The binder covers a largely helical surface of a MerR family transcriptional regulator from Geoglobus acetivorans. Lysines and arginines line much of this surface, beside a patch of nonpolar side chains and a loop bearing acidic residues.

Target sequence: MSTNDKRREYYSISELAEELDVSTRTIRYYEEIGLLNPQRTPGNHRIFTKRDRARLKLILRGKRLGFTLEEIKQILDMYDVSEPEQIRFTLKLAHEKLREIEDKLEDLKIMKAELEDLIERLNERLTALEGQTQKRNSVKA

Starting minibinder, 67 residues: EDFLSEEEIEEFLEDLDDEIIDADIALLFVLWFAPPKSSKSKKSKKLKKAFEKLKKKVYEYIKRKKQ

Modelled complex:
């Protein structure tokens, strides 16, 4: 019994940062704002449990879906996420985020059309200028 | 970018059985990490099957805790 696998149960900040492709500064910031609460070794180094690792994955997933850190904190700090009222709260936030995304999609659709129109006008002007250059190169006595 | 592999799902199942993670975290994981619907590959279908096993086990665990 000389080998101890406590590293499988615990993670350093560097190990989590590398695994999840996030900076150690970001992980420290999540601790500062209360999203993560890792324990400390006697040497005052942060150690993260499997629960801490799962919580970090959830934070990053929430950011990917466009939630703010405050919204993510509200969801993750719920006492019992299986309670219908707490699910309804999360659902309300998700619907608000979806509406924001739908509005952005409509704006991007309009922007795409405006850019497509600009490209068309630029191509027409370029063709006209190249045609004028070809006519000028024709020999006229 | 893919935070869930078949291996991660199996690890999660073991952690739940051993009570290393709680049911609330597990439920959030199931709800937030569903595999993408778009892929039709055999690897993606295996992943979806593994994920459905995880989901089913998490829901049963929560149900027993509520009784």
């Amino acid at each position: 019994m000389s080998t101890n696998d406590k590293r499988r149960e615990y993670y350093s900040i560097s190990e989590l940062a590398e695994e999840l492709d996030v900076s150690t500064r970001t992980i420290r910031y999540y601790e500062e704002i209360g999203l993560l609460n890792p324990q400390r070794t006697p040497g005052n180094h942060r150690i993260f449990t499997k629960r801490d690792r799962a919580r970090l994955k959830l934070i990053l997933r929430g950011k990917r879906l466009g939630f703010t850190l405050e919204e993510i904190k509200q969801i993750l700090d719920m006492y019992d996420v299986s309670e219908p009222e707490q699910i309804r709260f999360t659902l309300k936030l998700a619907h608000e985020k979806l509406r924001e995304i739908e509005d952005k999609l409509e704006d991007l659709k309009i922007m795409k059309a405006e850019l497509e129109d600009l490209i068309e006008r630029l191509n027409e002007r370029l063709t006209a200028l190249e045609g004028q250059t070809q006519k000028r190169n024709s020999v006229k006595a | 970018e893919d935070f869930l592999s078949e291996e991660e799902i199996e690890e999660f199942l073991e952690d739940l059985d051993d009570e290393i993670i709680d049911a609330d975290i597990a439920l959030l994981f199931v709800l937030w990490f569903a595999p993408p619907k778009s892929s039709k590959s055999k690897k993606s279908k295996k992943l979806k099957k593994a994920f459905e096993k995880l989901k089913k086990k998490v829901y049963e665990y929560i149900k027993r805790k509520k009784q």

Every structure and binding outcome here is a computed prediction, and none comes from an assay. Each mutant is made from the working design, the best so far, and compared with it.

## Mutant 1: L13→E

L13, in the binder's first helix, has no lasting contact with the target. The predicted affinity class for L13→E is improved. E13 makes no lasting contact either, and binder K66 loses its hydrogen bond to target S82, so the contacts do not explain the gain. This mutant becomes the working design.

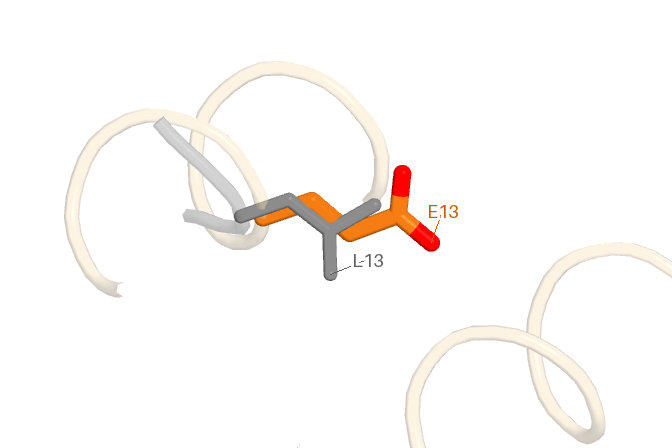
L13→E, with the old side chain in gray and the new in orange; target residues, blue in these close-ups, are too distant to appear here. Here and below, any dashes link polar atoms that lie close in one sampled model; some don't hold up in repeat predictions, and the text doesn't count them.

## Mutant 2: D24→E + L31→Q

In the binder's second helix, D24 rests against target Y79, near the like charge of target D80, while L31 only grazes Y79. This pair is expected to weaken the complex greatly. E24 stays against Y79, and Q31 hydrogen-bonds to target Q86. The contacts offer no clear cause, and neither mutation can be singled out. Both are dropped.

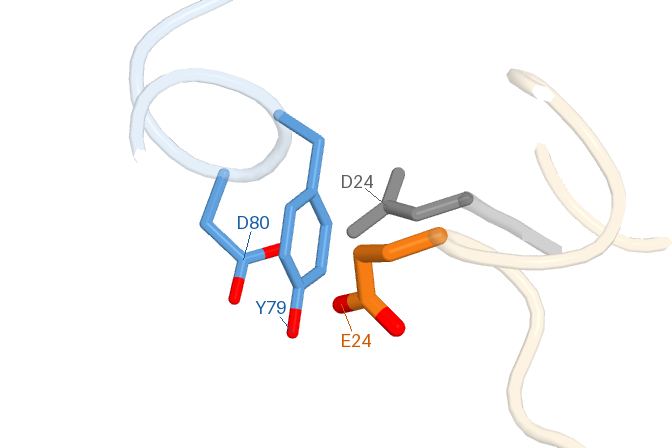
D24→E beside target Y79 and D80.

## Mutant 3: E8→Q

Binder E8, in the first helix, forms a salt bridge with target K57. Of the working design and E8→Q, the better predicted binder is the working design. Q8 hardly reaches K57. Glutamine has nearly the shape of glutamate but no charge, so the charge is probably what counts here. E8 stays.

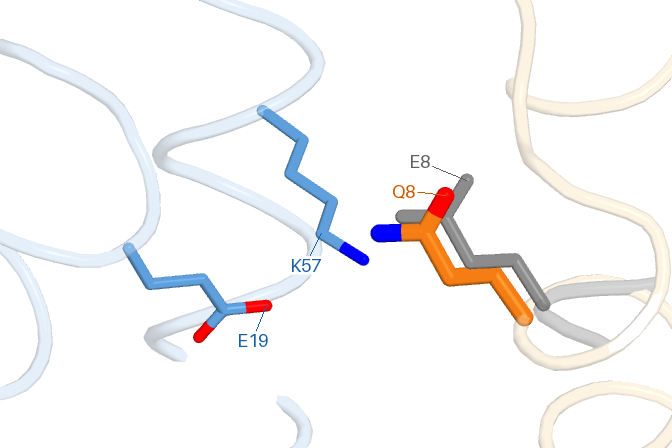
E8→Q with target E19 and K57.

## Mutant 4: E19→G + L28→Q + F29→I

Binder E19 lies in the loop after the first helix, without a stable target contact. In the second helix, L28 touches target L58 and Y79, and F29 touches target A54, K57 and L58. With these three mutations, predicted binding appears enhanced.

G19 remains out of contact. Q28 keeps L58 and hydrogen-bonds to target Q86, while I29 keeps A54 and L58. Binder F12 and I25 now also reach A54, so the smaller side chain at 29 may let its neighbours settle closer. Credit belongs to the set, and all three are carried forward.

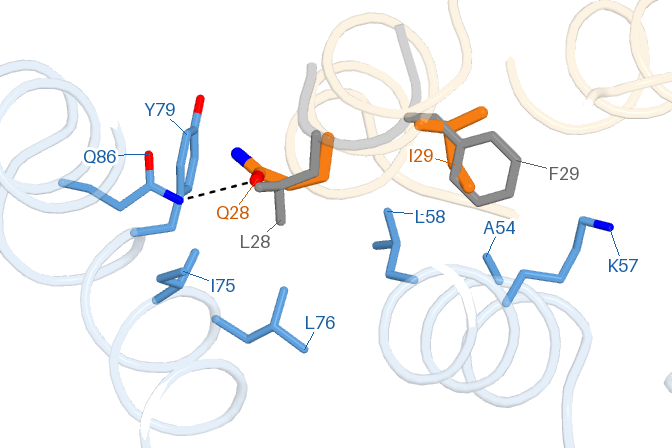
L28→Q + F29→I among target residues including A54, L58, Y79 and Q86.

## Mutant 5: E11→T + F12→E

In the binder's first helix, E11 pairs with target K50, and F12 lies against target A54 and K57. The E11→T + F12→E form is predicted to grip the target far less tightly. T11 scarcely touches K50. E12 gains a salt bridge to target R53, but binder E8 loses its own to that arginine, and I29 leaves A54. The new ion pair seems a poor trade for an existing one plus aromatic packing, though the two mutations cannot be separated. Neither is kept.

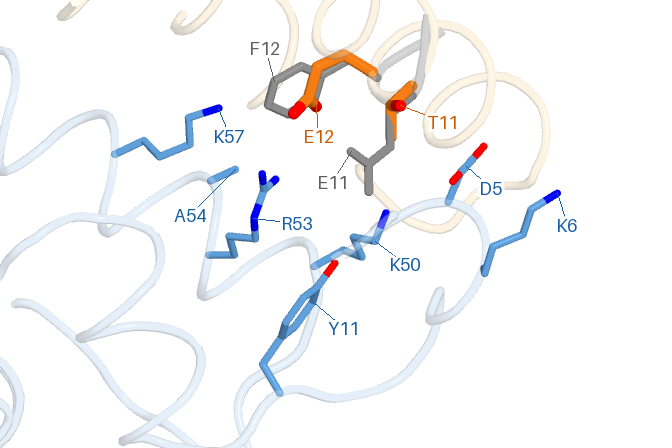
E11→T + F12→E near target K50, R53, A54 and K57.

## Mutant 6: I21→W

I21, in the binder's loop, leans on target K50. The predicted affinity class for I21→W is severely compromised. W21 touches target K50, R51 and A54, but binder I25 loses its packing on target A54, R55 and L58. The bulky ring probably wedges the second helix away, so a residue can gain contacts at the expense of the whole interface. I21 stays.

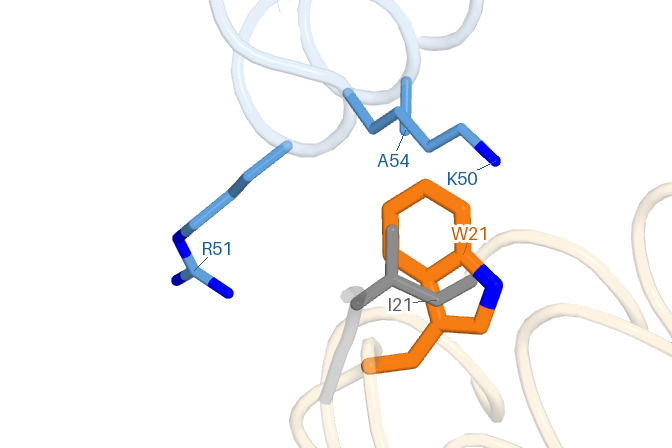
I21→W against target K50, R51 and A54.

## Mutant 7: I9→V + I20→L

Binder I9, in the first helix, holds no steady target contact, and I20, in the loop, touches target K50. This pair is expected to strengthen the complex.

V9 stays out of contact, while L20 reaches both target E9 and K50. Salt bridges shift too: binder E11 gains target R53 and binder D15 gains target R7, while binder D2 loses target R61 and binder E8 loses R53. Leucine's different branching may seat the loop better, but valine could also contribute. Both enter the working design.

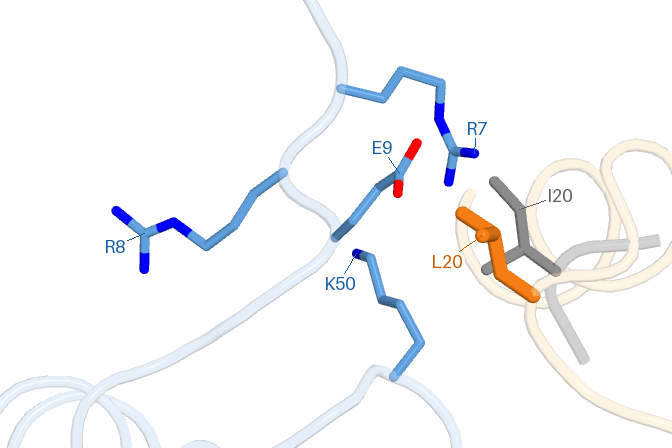
I20→L with target R7, R8, E9 and K50.

## Mutant 8: D24→P

Binder D24 sits close to the like charge of target D80. Between the working design and D24→P, neither is clearly the better predicted binder. P24 touches target Y79, binder Q28 hydrogen-bonds to target Q86, and binder W32 reaches target T90. However, binder L27 and Q28 leave target V81, and L27 also leaves S82. Relief from repulsion may be offset by this lost packing. The working design stands.

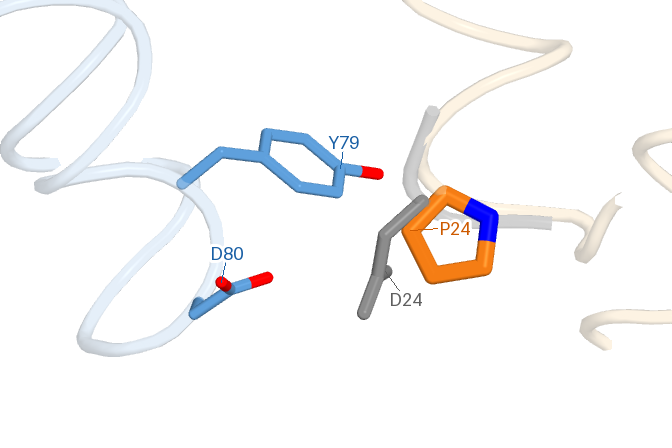
D24→P beside target Y79 and D80.

## Mutant 9: D18→E + I21→Q + D24→E

Binder D18, late in the first helix, pairs with target R7. Binder I21 lies on target K50 and R51, and D24 is near target D80. With this trio, predicted binding appears sharply diminished. The binder cannot be placed reliably, so there are no new contacts to read. Losing the nonpolar side chain at 21 is one plausible cause, but lengthening either acid could also matter. All three are discarded.

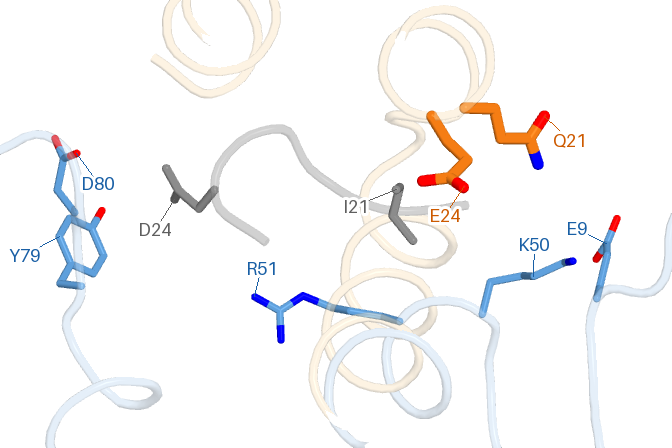
D24→E and I21→Q, overlaid on the working design's pose, near target K50, R51, Y79 and D80.

## Mutant 10: D24→P + E60→K

Binder D24 neighbours target D80, while E60, in the third helix, has no lasting target contact. This form is predicted to grip the target about as tightly as the working design. P24 again meets target Y79, packing on target V81 and S82 is again lost, and K60 stays out of contact. Since proline alone is also neutral, the charge reversal at 60 seems to matter little. Neither is retained.

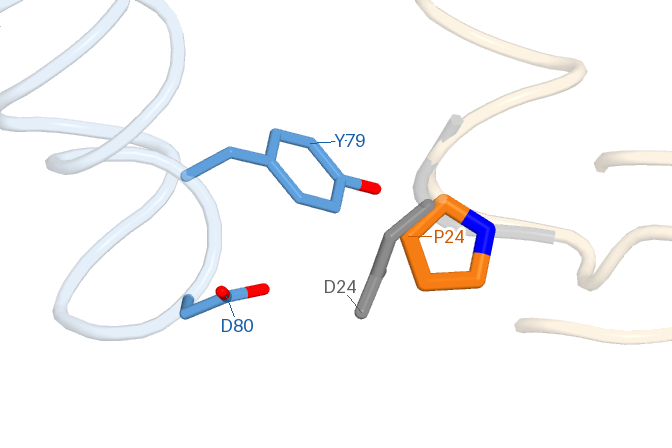
D24→P with target Y79 and D80.

## Mutant 11: L20→A + I21→Q

In the binder's loop, L20 covers target E9 and K50, and I21 covers target K50 and R51. The predicted affinity class for this pair is severely compromised, and no dependable bound arrangement emerges. Lysine and arginine have long hydrocarbon stems that nonpolar groups can cover. Shrinking one such group and making the other polar probably strips that cover away. L20 and I21 remain.

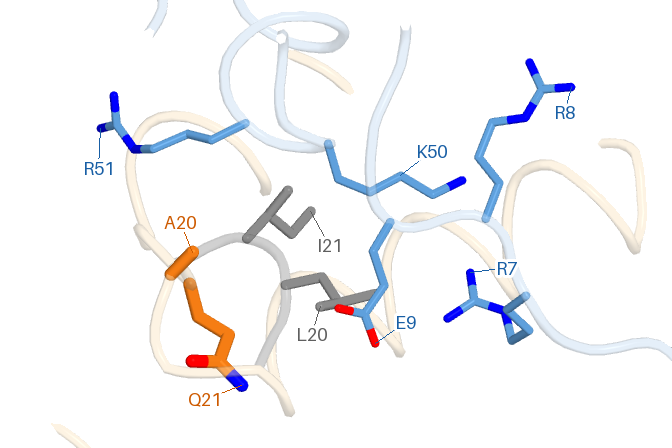
L20→A + I21→Q, overlaid on the working design's pose, near target E9, K50 and R51.

## Mutant 12: I21→W + F33→N

Binder I21 contacts target K50 and R51, while F33, just past the second helix, lies across target K57, L58 and R61. These mutations are expected to weaken the complex greatly. The binder's position becomes uncertain. Asparagine is a poor substitute for an aromatic surface, but I21→W alone already does heavy damage in mutant 6, so the cost of losing F33 is unknown. Both are rejected.

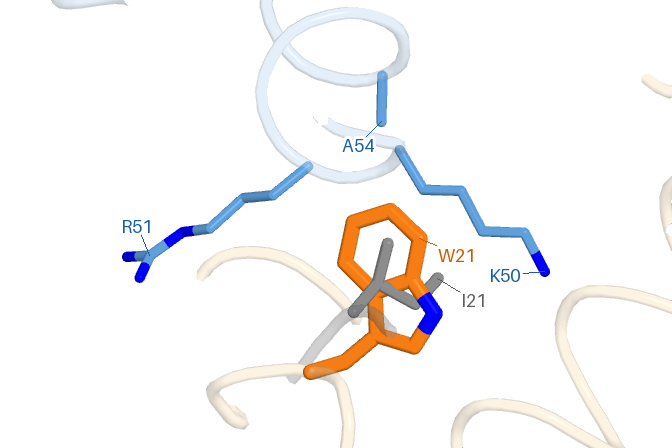
I21→W near target K50, R51 and A54.

## Mutant 13: L47→I

L47, in the binder's third helix, has no stable contact with the target. The prediction favors neither the working design nor L47→I. I47 is likewise out of contact, and a swap between similar side chains away from the interface probably changes little. L47 is retained.

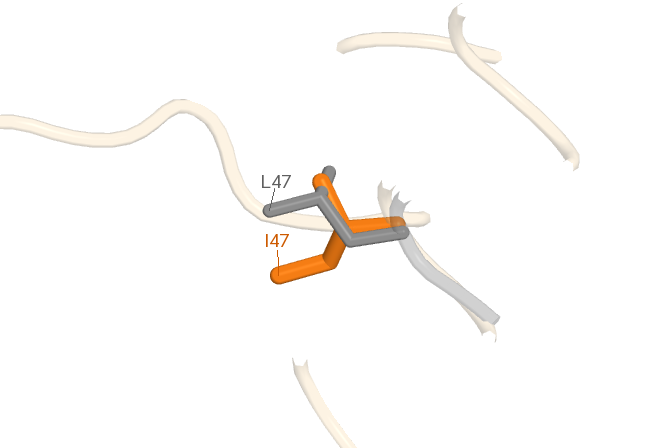
L47→I, with no target residue near enough to draw.

## Mutant 14: D17→E

Binder D17, in the first helix, makes no lasting target contact. With D17→E, predicted binding appears essentially unaffected. E17 keeps the charge and finds no partner. Binder L27 loses its contact with target S82, apparently at little cost. The working design is unchanged.

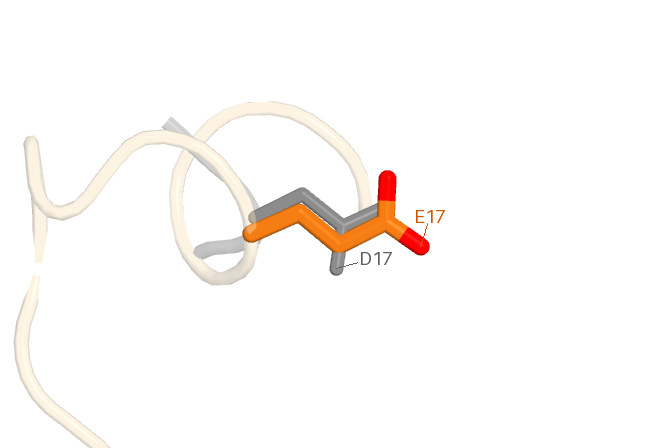
D17→E, with no target residue within drawing range.

## Mutant 15: I25→Y

I25, in the binder's second helix, nestles among target R51, A54, R55 and L58. The I25→Y form is predicted to grip the target less tightly. Y25 keeps those neighbours, adds target Y79 and hydrogen-bonds to R55, while binder L27 leaves target S82. The contacts alone do not explain the decline, though the larger ring may strain a site that suits isoleucine. I25 stays.

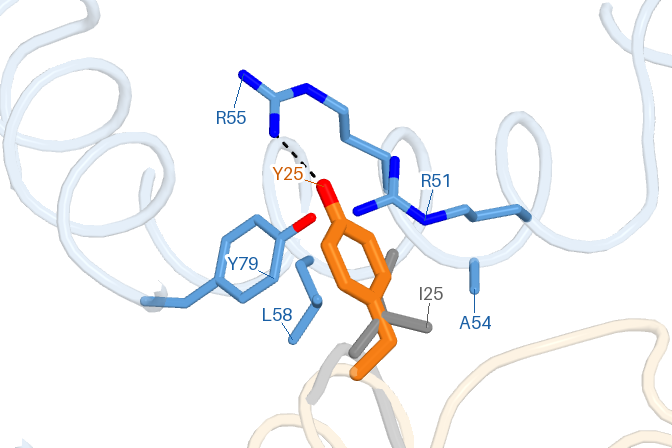
I25→Y among target R51, A54, R55, L58 and Y79.

## Mutant 16: F12→Y

Binder F12 rests on target A54 and K57. The predicted affinity class for F12→Y is about unaltered. Y12 keeps A54 but not K57, and binder E11 and L27 lose target R53 and S82, respectively. Preserving the aromatic ring may be enough here, with the hydroxyl adding nothing evident. F12 is kept.

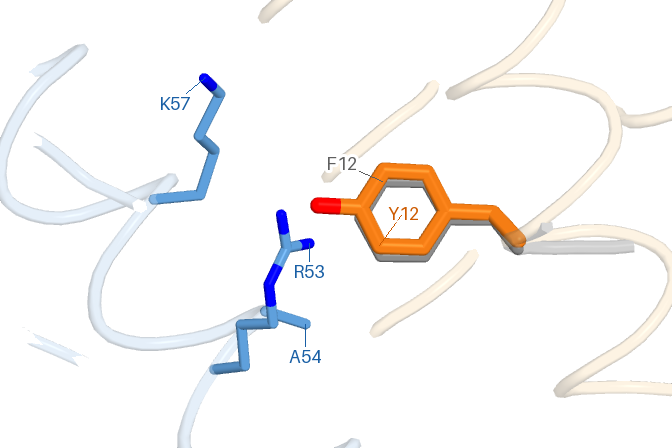
F12→Y beside target R53, A54 and K57.

## Mutant 17: D24→A + I29→V

In the binder's second helix, D24 lies near target D80, and I29 touches target L58. This pair is expected to weaken the complex. A24 meets target Y79 and V29 still touches L58, but binder L27 and Q28 leave the target's V81–S82 stretch, and binder E8 nears the like charge of target E19. The neutral proline mutants lose that stretch too, so the smaller valine or the new repulsion may be responsible. Neither mutation is tested alone, and neither is kept.

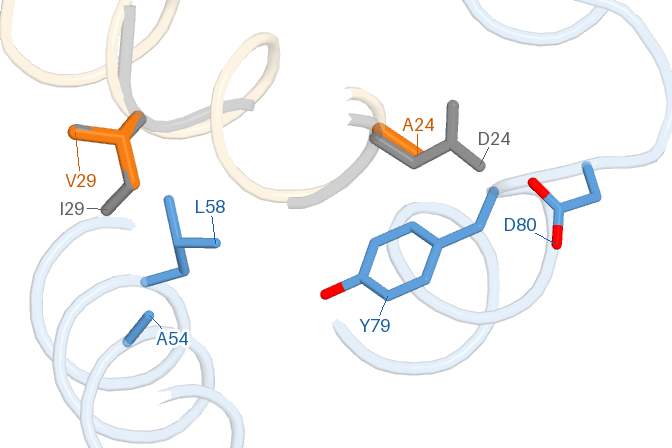
D24→A + I29→V with target A54, L58, Y79 and D80.

## Mutant 18: D15→M + D22→L

Binder D15, in the first helix, bridges target R7 and K50 and also packs against K50. Binder D22, in the loop, pairs with target R51. Of the working design and this mutant, the working design is by far the better predicted binder. The mutant has no trustworthy placement on the target. Nonpolar side chains cannot replace these salt bridges, which likely explains the loss, though each position's share is unknown. Both aspartates stay.

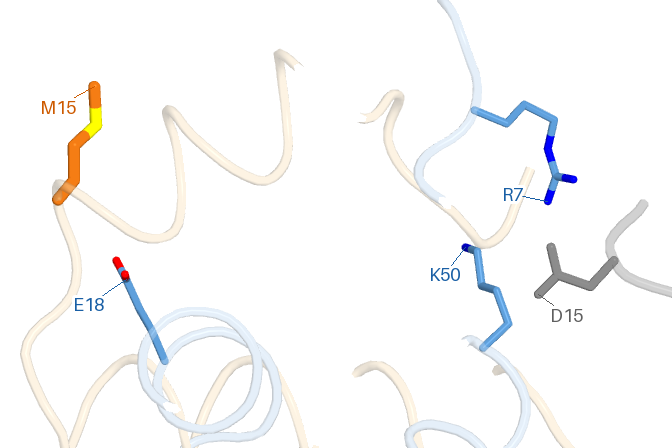
D15→M, overlaid on the working design's pose, near target R7, E18 and K50.

## The resulting design

The best design is mutant 7, carrying I9→V + L13→E + E19→G + I20→L + L28→Q + F29→I. It is predicted to bind far better than the starting design, with a confidently modelled interface.

Final sequence: EDFLSEEEVEEFEEDLDDGLIDADIALQIVLWFAPPKSSKSKKSKKLKKAFEKLKKKVYEYIKRKKQ

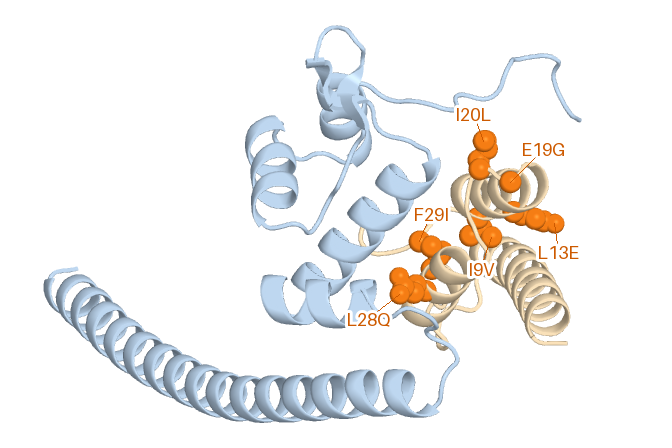
The final complex, with the target in pale blue, the binder in pale orange and side chains that differ from the start as orange spheres.

The predictions favor a binder that meets the target's basic residues with acids. Binder E8 pairs with target K57, E11 with K50 and R53, D15 with R7 and K50, E14 and D18 with R7, and D22 with R51. The evidence is cleanest for E8, the only one of these changed alone.

They also favor well-fitted nonpolar packing. Binder L20 and I21 cover target K50, with I21 also on R51, and an aromatic ring at binder position 12 covers target A54. Binder I25, Q28, I29, W32 and F33 gather around target L58. W32 also reaches target L65, F67 and I75 and makes a backbone hydrogen bond to R61, although no mutant tests its importance.

The changes to avoid, according to these predictions, are bulky aromatics at binder positions 21 and 25, small or polar replacements for the 20–21 pair, and removal of acids that face the target's lysines and arginines. Relieving the like-charge contact between binder D24 and target D80 brings no predicted gain, and an added contact appears worthwhile only when the surrounding fit survives.